Side-chain changes in a minibinder against an archaeal ParB/Sulfiredoxin domain-containing protein

The surface covered by this binder spanned helices, strands and loops of an archaeal ParB/Sulfiredoxin domain-containing protein, and it mixed charged, polar and hydrophobic side chains. The binder, 66 residues long, faced it with two helices. Nothing described here was made or tested in a laboratory; all structures and outcomes were computed.

Target sequence: MSADSRAGNVARRSAFDNRTTVRRLHGIEYRMFENSDDIHDFINTEVRRELETDRASMVANPRQDDLINSLPKRKWKVEVVNLEEIQLNPVILNSSDVKTGQKFVERLRQRRIELRKALEVSEVAIWPIVLLREAHLLVDGYCRHSTLKEMSIPEAYGYVGRILDK

Starting binder sequence: PSEFFKDPSLSIDQKEDMIGKNFQAAMKAANKIGSSKLKKEKQQEAFAIIFDDTMEAIKIAEAQNQ

In silico complex, binder last:
């Protein structure tokens, strides 16, 4: 299953990890870690792996690499976030797959259709979206964010990464 | 600029807030551009400039934690 698949949005009922909980917000089910150490591990394994796979299909960008490499240097917590306050990364939005030429926004549109159908029948839970605290910049969850906004849902669970400070 | 992020009287939250404001302002200005090519260039410039401030803030916070 590629990192670009519907499964990347949907929290599979995972035999891998019994430390998640299920919560609902605005009629949407989320599977999430609540403990900061568990969130940190998830971000820096599963999410980072997906981001590195996605980066490999894009034109190289050293600042995108720096963003990915900053994730271990943050403190992560789950929060309820206002979807209208989220900023989108223009490097990602304006990207195309280097091998196929497919635009990110076209791929996003197809995935949004699939995710919305699954959410409307309440048969899936999703992972929280992933944000940097500064600018509320979306790191992961472009399909989830776009789908929830299309459904007029005002808030979502997000893992929010703050710059470490004493 | 870099000197803002070195100011020890500013909290990391304040530095994060400033990064966000600068990015939003740069993106608002870029989004007004009619030319699709120039708009994309300015959007990427906004990300590059503001992200460099983010990496500087991280570097400084790491140094202060040493």
């Amino acid at each position: 299953m590629s990192a670009d698949s519907r499964a990347g949005n949907v929290a599979r009922r995972s035999a891998f990890d019994n430390r998640t909980t299920v919560r609902r917000l605005h009629g949407i089910e989320y599977r999430m870690f609540e403990n900061s150490d568990d969130i940190h591990d998830f971000i820096n394994t599963e999410v980072r792996r997906e981001l590195e796979t996605d980066r490999a299909s894009m034109v190289a960008n050293p600042r995108q690499d720096d963003l990915i490499n900053s994730l271990p240097k943050r403190k992560w917590k789950v929060e309820v976030v206002n979807l209208e306050e989220i900023q989108l990364n223009p490097v990602i939005l304006n990207s195309s797959d280097v091998k196929t030429g497919q635009k990110f926004v076209e791929r996003l549109r197809q995935r949004r259709i699939e995710l919305r159908k699954a959410l409307e029948v309440s048969e899936v839970a999703i992972w929280p979206i992933v944000l940097l605290r500064e600018a509320h910049l979306l790191v992961d969850g472009y399909c989830r964010h776009s789908t929830l906004k299309e459904m007029s849902i005002p808030e979502a669970y997000g893992y929010v990464g703050r710059i470490l400070d004493k | 600029p870099s000197e803002f992020f070195k100011d020890p009287s500013l909290s990391i939250d304040q530095k994060e807030d400033m990064i966000g404001k600068n990015f939003q302002a740069a993106m608002k200005a870029a989004n007004k551009i009619g030319s699709s090519k120039l708009k994309k260039e300015k959007q990427q410039e906004a990300f590059a400039i503001i992200f460099d401030d983010t990496m500087e803030a991280i570097k400084i916070a790491e140094a202060q934690n040493q």

Each design added one mutation to the template, meaning the best binder so far, and was compared with it. The starting binder was the first template.

The first design carried E16D, which was expected to weaken binding. In helix 1, the binder's Glu16 had formed salt bridges with the target's Arg133 and Arg162 and a hydrogen bond to the backbone of its Ile163. Aspartate, one carbon shorter, lost these links but stayed near the like charge of the target's Glu134. The binder also shifted, and its Gln43 and Phe47 came away from the target's Pro90 and Leu67, respectively.

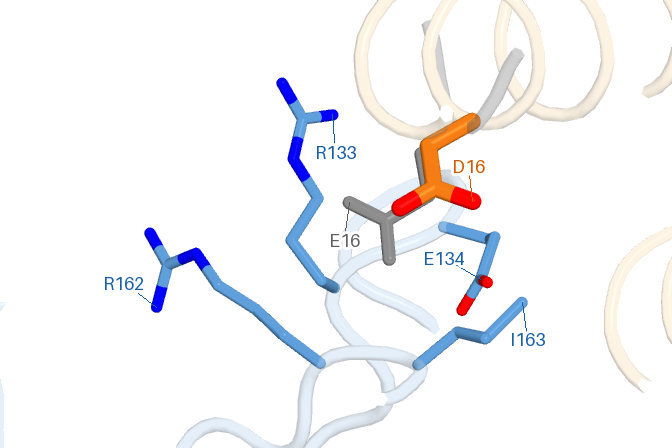
E16D, with the old side chain in gray, the new one in orange, and the target's Arg133, Glu134, Arg162 and Ile163 in blue. In every panel, a dashed line is a polar contact in that particular model; only those that persist from model to model count as bonds in the text.

The predicted effect of D13L was that binding became neither stronger nor weaker. The binder's Asp13, in helix 1, had paired with the target's Arg162, whereas leucine only grazed the target's Arg133. That salt bridge apparently added little, as can happen when both charges are readily solvated by water. The template stayed as it was.

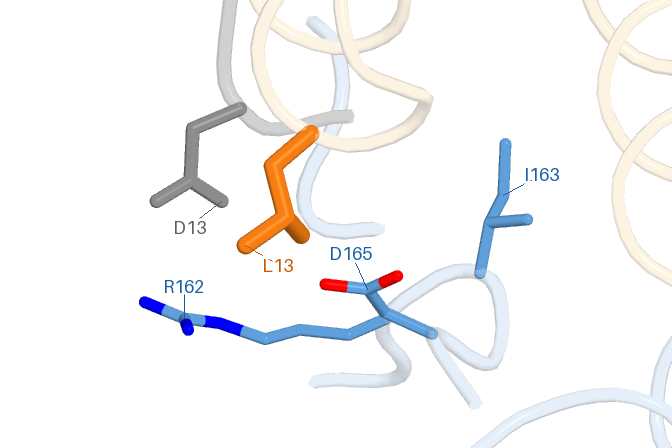
D13L beside the target's Arg162, Ile163 and Asp165.

The binder carrying G20V underperformed the template in modelled binding. Its Gly20, in helix 1, had scarcely reached the target's Ala135. Valine rested against the target's Glu134 and Ala135, and its backbone formed a hydrogen bond with that of Glu134. These added contacts did not explain the decline, although a side chain that branches so near the backbone may have sat poorly in the helix.

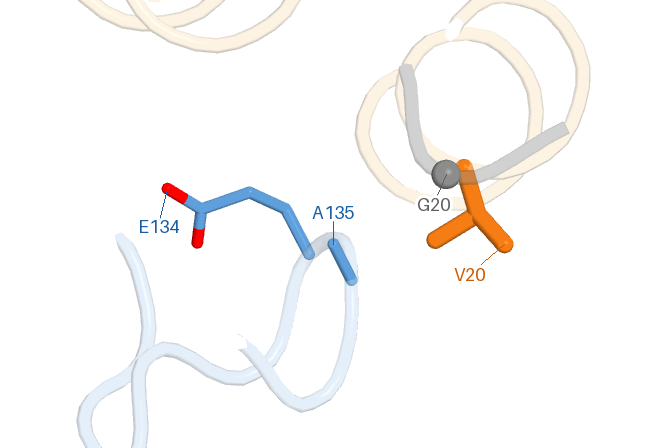
G20V with the target's Glu134 and Ala135.

The expectation for F47N was that it left binding about unchanged. In helix 2, the binder's Phe47 had nestled among the target's Arg63, Leu67, Asn89, Pro90, Val91 and Leu137. Asn47 instead made backbone-mediated hydrogen bonds with the target's Gln87 and Leu88. The binder moved, gaining helix 1 contacts with the target's Glu85, Ile86 and Ala135 while its Glu16 lost some polar links. The new arrangement may have offset the missing ring, but the mutation was not kept.

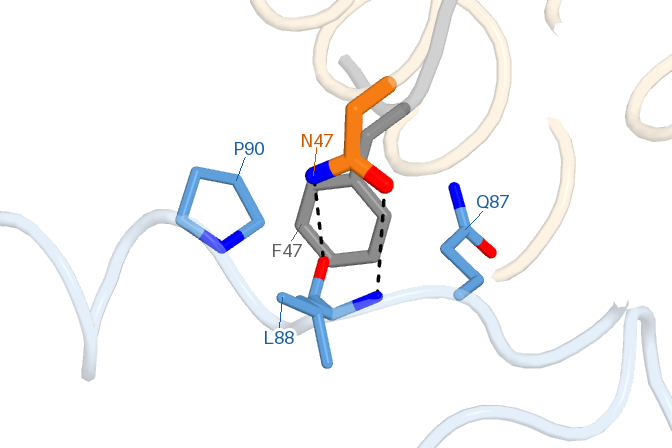
F47N with the target's Gln87, Leu88 and Pro90, the old binder superimposed on the new pose.

The computed effect of F23R was that binding became far weaker. The binder's Phe23, in helix 1, had lain against the target's Gln87. With arginine, the binder could not be placed reliably, so no new contacts could be described. A flexible, charged side chain was plausibly a poor substitute for a flat, nonpolar ring here.

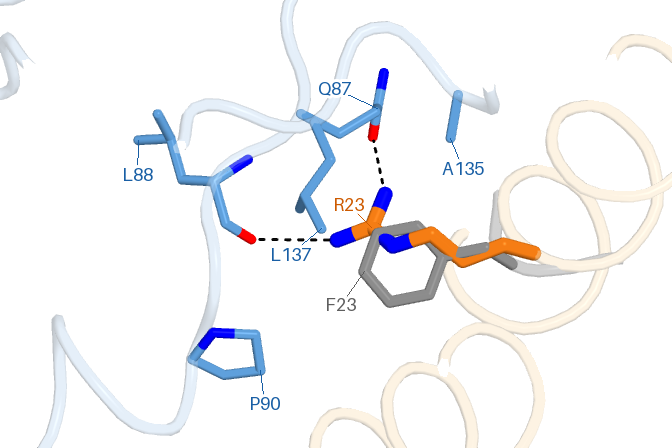
F23R with the target's Gln87, Leu88, Pro90, Ala135 and Leu137.

The design carrying E16N was predicted to bind less well than the template. Asparagine at binder position 16 still touched the target's Glu134 but gave up glutamate's links to the target's Arg133, Arg162 and Ile163. Removing the negative charge near Glu134 did not rescue a shorter side chain. As with aspartate, the binder shifted and lost helix 2 contacts with the target's Leu67, Pro90 and Asn94.

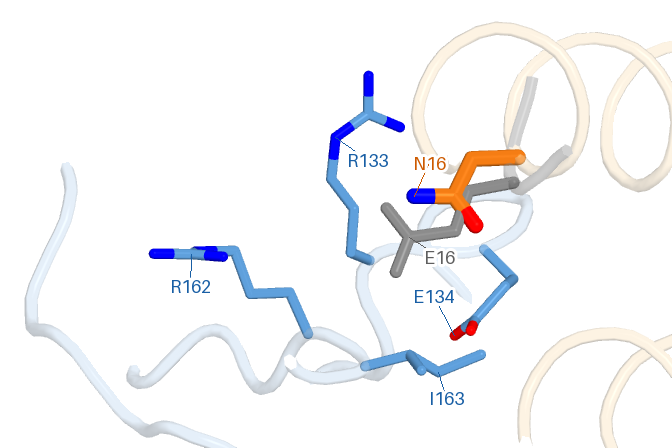
E16N among the target's Arg133, Glu134, Arg162 and Ile163.

E16A was expected to leave binding much as it was. Alanine only brushed the target's Arg133 and Glu134, giving up glutamate's salt bridges and hydrogen bond, and the binder's Ile58 left the target's Lys73. Yet the binder held its overall position. This suggested that missing bonds alone could not explain the results for aspartate and asparagine, which may have made awkward interactions of their own. The template retained Glu16.

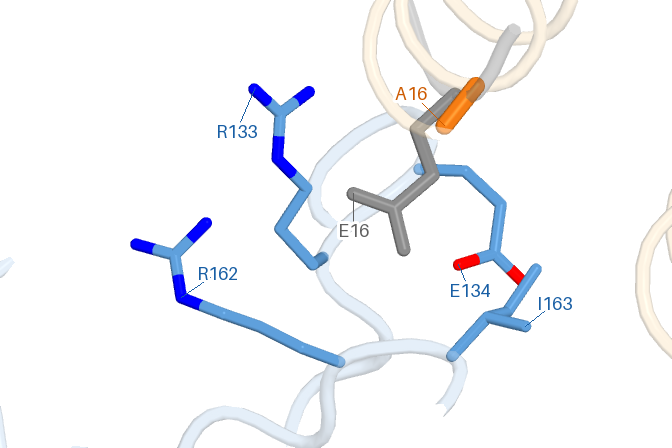
E16A beside the target's Arg133, Glu134, Arg162 and Ile163.

The modelled effect of E16H was weaker binding. Histidine lay against the target's Arg133, Glu134 and Arg162 and hydrogen-bonded to Glu134, but lacked glutamate's salt bridges. The binder shifted again, losing the same helix 2 contacts as with aspartate and asparagine. A mismatched polar group at this position seemed to cost more than a small, inert one, perhaps because it drew the whole binder out of place.

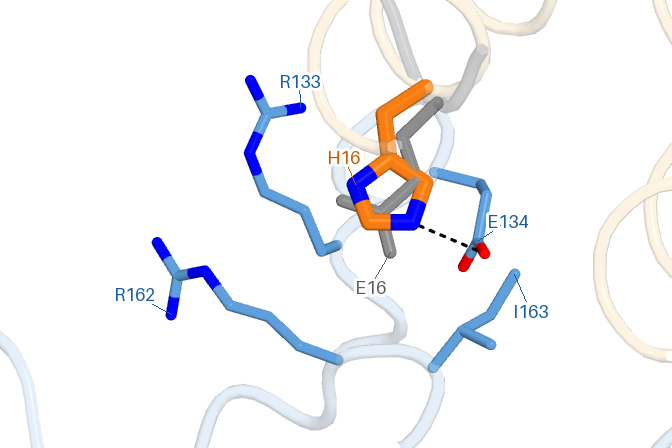
E16H with the target's Arg133, Glu134, Arg162 and Ile163.

The binder carrying Q24I far outperformed the template in predicted binding. Its Gln24, in helix 1, had made only glancing contact with the target's Gln87, whereas isoleucine settled against both that residue and the target's Ala135. A compact hydrophobic side chain probably suited the alanine's methyl group and the glutamine's carbon stem, covering them without having to strip water from an amide of its own. This design became the template.

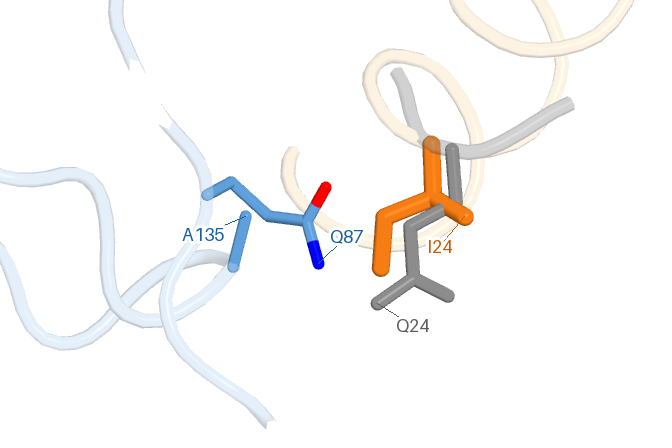
Q24I beside the target's Gln87 and Ala135.

The prediction for N65D was that it weakened binding. Near the end of helix 2, the template's Asn65 had lightly touched the target's Leu164, Asp165 and Lys166, while aspartate made no lasting contact. Elsewhere, the binder's Met27 left the target's Pro90, and the binder's Asp13 came near the target's Asp165. Extra negative charge may have been unwelcome around Asp165, though the contacts did not establish this.

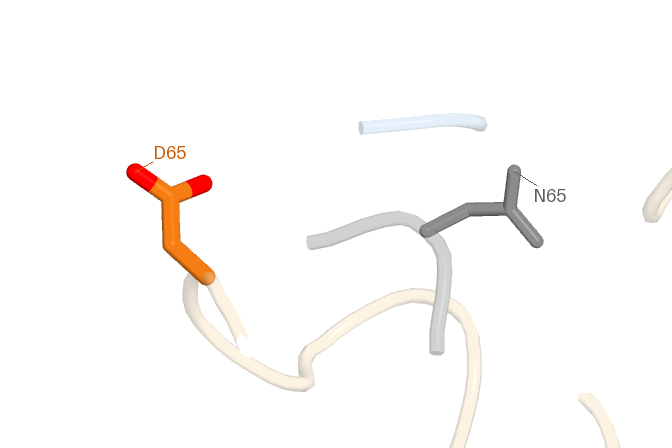
N65D with the old binder superimposed on the new pose and no target residue near enough to draw.

The computed effect of F5L was that binding became stronger. Position 5 lay in a binder loop, where neither phenylalanine nor leucine kept any contact with the target. The binder's Asp13 lost its salt bridge to the target's Arg162 and approached the target's Asp165, which did not explain a gain. Leucine might have acted through the binder's own fold. It joined Ile24 in the template.

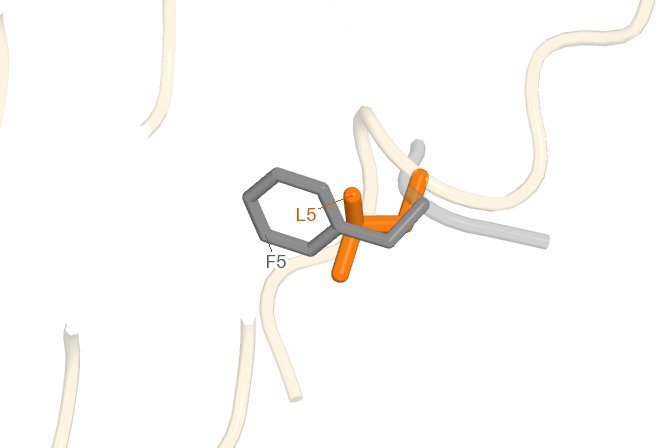
F5L, with no target residue close enough to be drawn.

The design carrying A48L fell short of the template in modelled binding. In helix 2, the binder's Ala48 had touched the target's Arg63, and leucine also reached the target's Pro62 and Val91. The binder's Gln44 gained contacts too, but its Ile19, Phe23 and Ile24 lost theirs with the target's Glu134, Leu137 and Ala135, respectively. Added bulk under one helix appeared to have pried part of the other away.

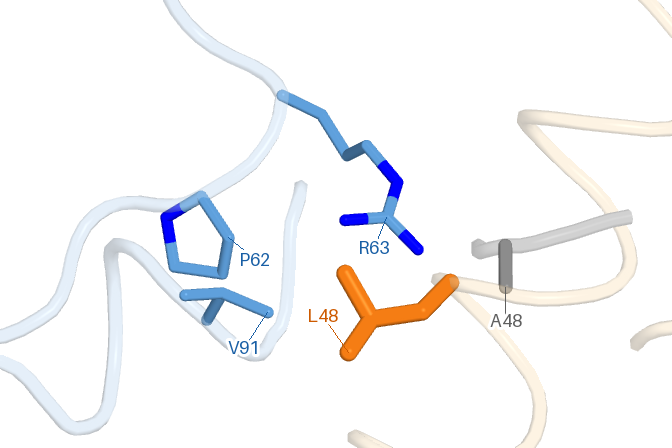
A48L with the target's Pro62, Arg63 and Val91.

F51Y was expected to leave binding essentially unchanged. The binder's Phe51, in helix 2, had rested on the target's Arg63, Asp66 and Leu67, and tyrosine did the same. Its hydroxyl group formed no new hydrogen bond to the target and seemed merely to be tolerated, so the mutation was not carried forward.

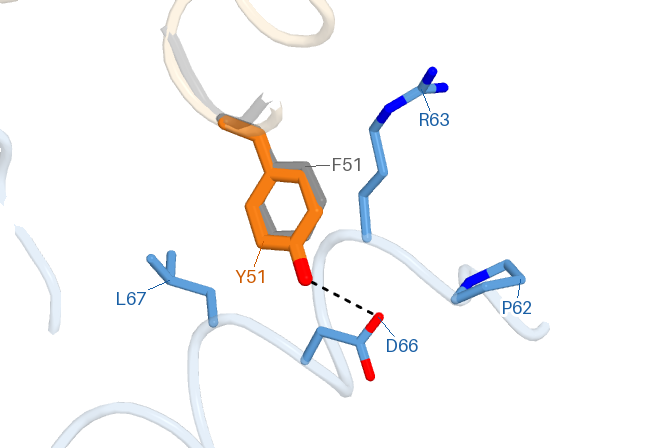
F51Y beside the target's Pro62, Arg63, Asp66 and Leu67.

The predicted effect of F51M was stronger binding. Methionine met the same target residues as the rings had, Arg63, Asp66 and Leu67, but neighboring contacts changed. The binder's Phe47 gained the target's Leu67, and its Ile58 replaced its Met55 against the target's Ser70. Some packing on the target's Lys73 and Arg162 was lost, and the binder's Asp52 neared the like charge of the target's Asp66. On balance, a flexible nonpolar chain may have seated helix 2 better than either rigid ring. The template now included Met51.

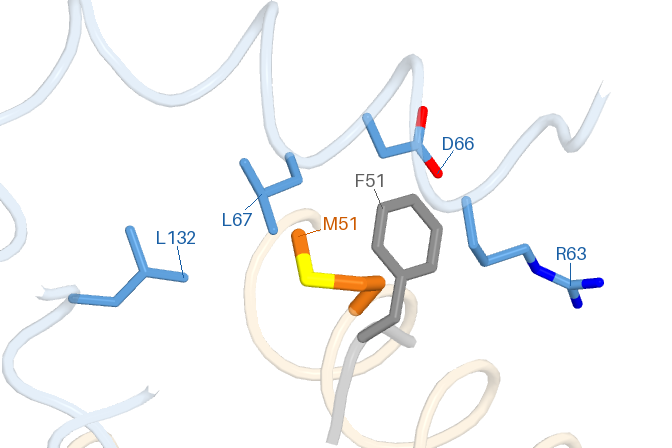
F51M with the target's Arg63, Asp66, Leu67 and Leu132.

The binder carrying Q64E roughly matched the template in computed binding. Its Gln64, late in helix 2, had no consistent partner on the target. Glutamate came near the target's Asp165, and the binder's Glu16 regained contact with the target's Arg162. Any repulsion from Asp165 was apparently mild or offset, and the template was unchanged.

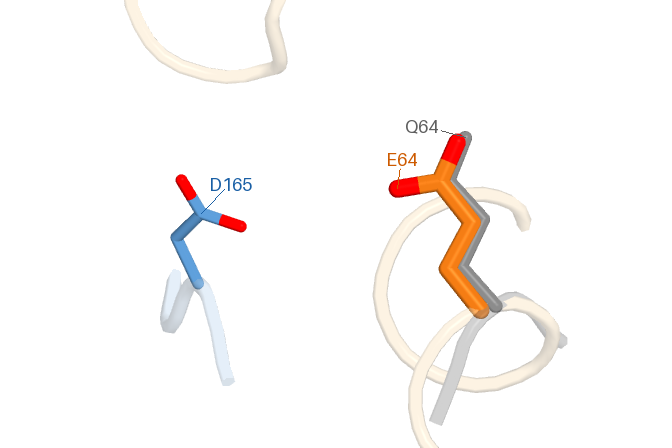
Q64E near the target's Asp165.

The expectation for D13N was that binding stayed about the same. The binder's Asp13 had by now sat near the like charge of the target's Asp165. Asparagine removed that pairing and just skimmed the target's Arg162 and Asp165, while the binder's Glu16 formed a salt bridge with Arg162. As with leucine earlier, the charge at position 13 seemed to matter little, and the mutation was not adopted.

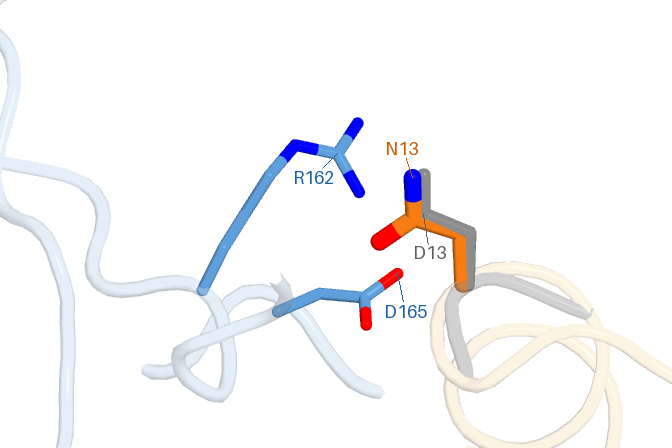
D13N with the target's Arg162 and Asp165.

The modelled effect of Q43I was that binding grew neither stronger nor weaker. In helix 2, the binder's Gln43 had leaned on the target's Pro90 and hydrogen-bonded to its Asn94. Isoleucine kept only the proline contact, and the binder's Met27 and Lys40 parted from Pro90 and Asn94, respectively. Either these links were worth little or nonpolar contact with the proline made up for them. The template kept Gln43.

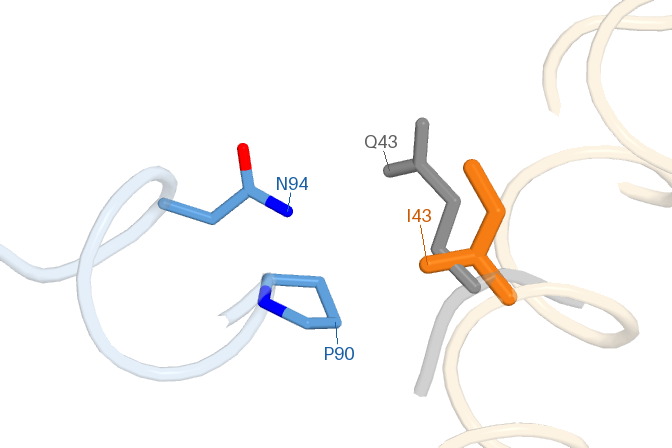
Q43I beside the target's Pro90 and Asn94.

The design carrying Q64R was predicted to bind about as well as the template. Where the binder's Gln64 had made no stable contact, arginine only grazed the target's Asp165 and formed no salt bridge. Since opposite charges fared alike here, this position probably lay too far out on the rim to matter much. The mutation was not kept.

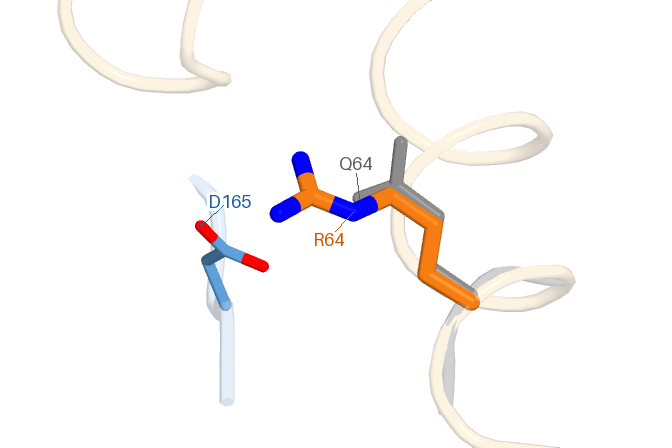
Q64R near the target's Asp165.

The best design overall carried F5L, Q24I and F51M, and it ranked far above the starting binder in predicted binding, with a confidently modelled interface.

Final binder sequence: PSEFLKDPSLSIDQKEDMIGKNFIAAMKAANKIGSSKLKKEKQQEAFAIIMDDTMEAIKIAEAQNQ

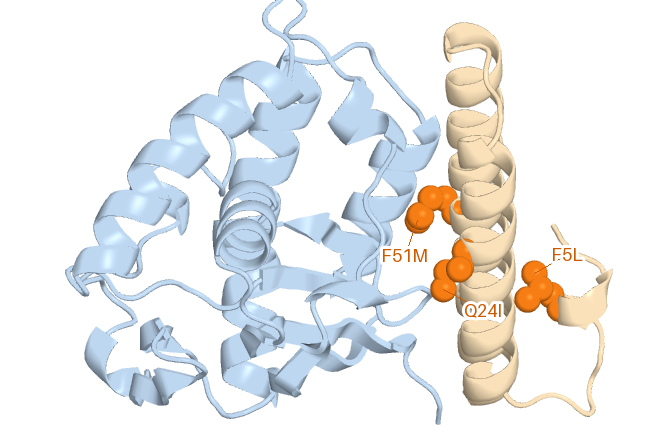
The whole final complex, with the target in pale blue, the binder in pale orange and the side chains that differ from the start as orange spheres.

Taken together, the predictions favored nonpolar side chains that fitted without displacing the binder. On helix 1, that meant Phe23 and a compact hydrophobic residue, Ile24, against the target's Gln87 and Ala135. On helix 2, it meant flexible Met51 rather than a ring over the target's Arg63, Asp66 and Leu67, with small Ala48 beside it. The binder's Phe47 covered a broad patch, although asparagine did about as well in a different pose. Leucine was preferred at binder position 5 for reasons the contacts did not reveal.

Polar contacts were harder to value. The binder's Asp17, Asp52 and Glu62 retained salt bridges with the target's Arg133, Arg63 and Lys73, respectively, but were never varied. Binder position 16 accepted glutamate or alanine, and positions 13, 43 and 64 tolerated every replacement tried. The predictions argued against aspartate, asparagine or histidine at binder position 16, valine at 20, leucine at 48, aspartate at 65 and, most strongly, arginine in place of Phe23.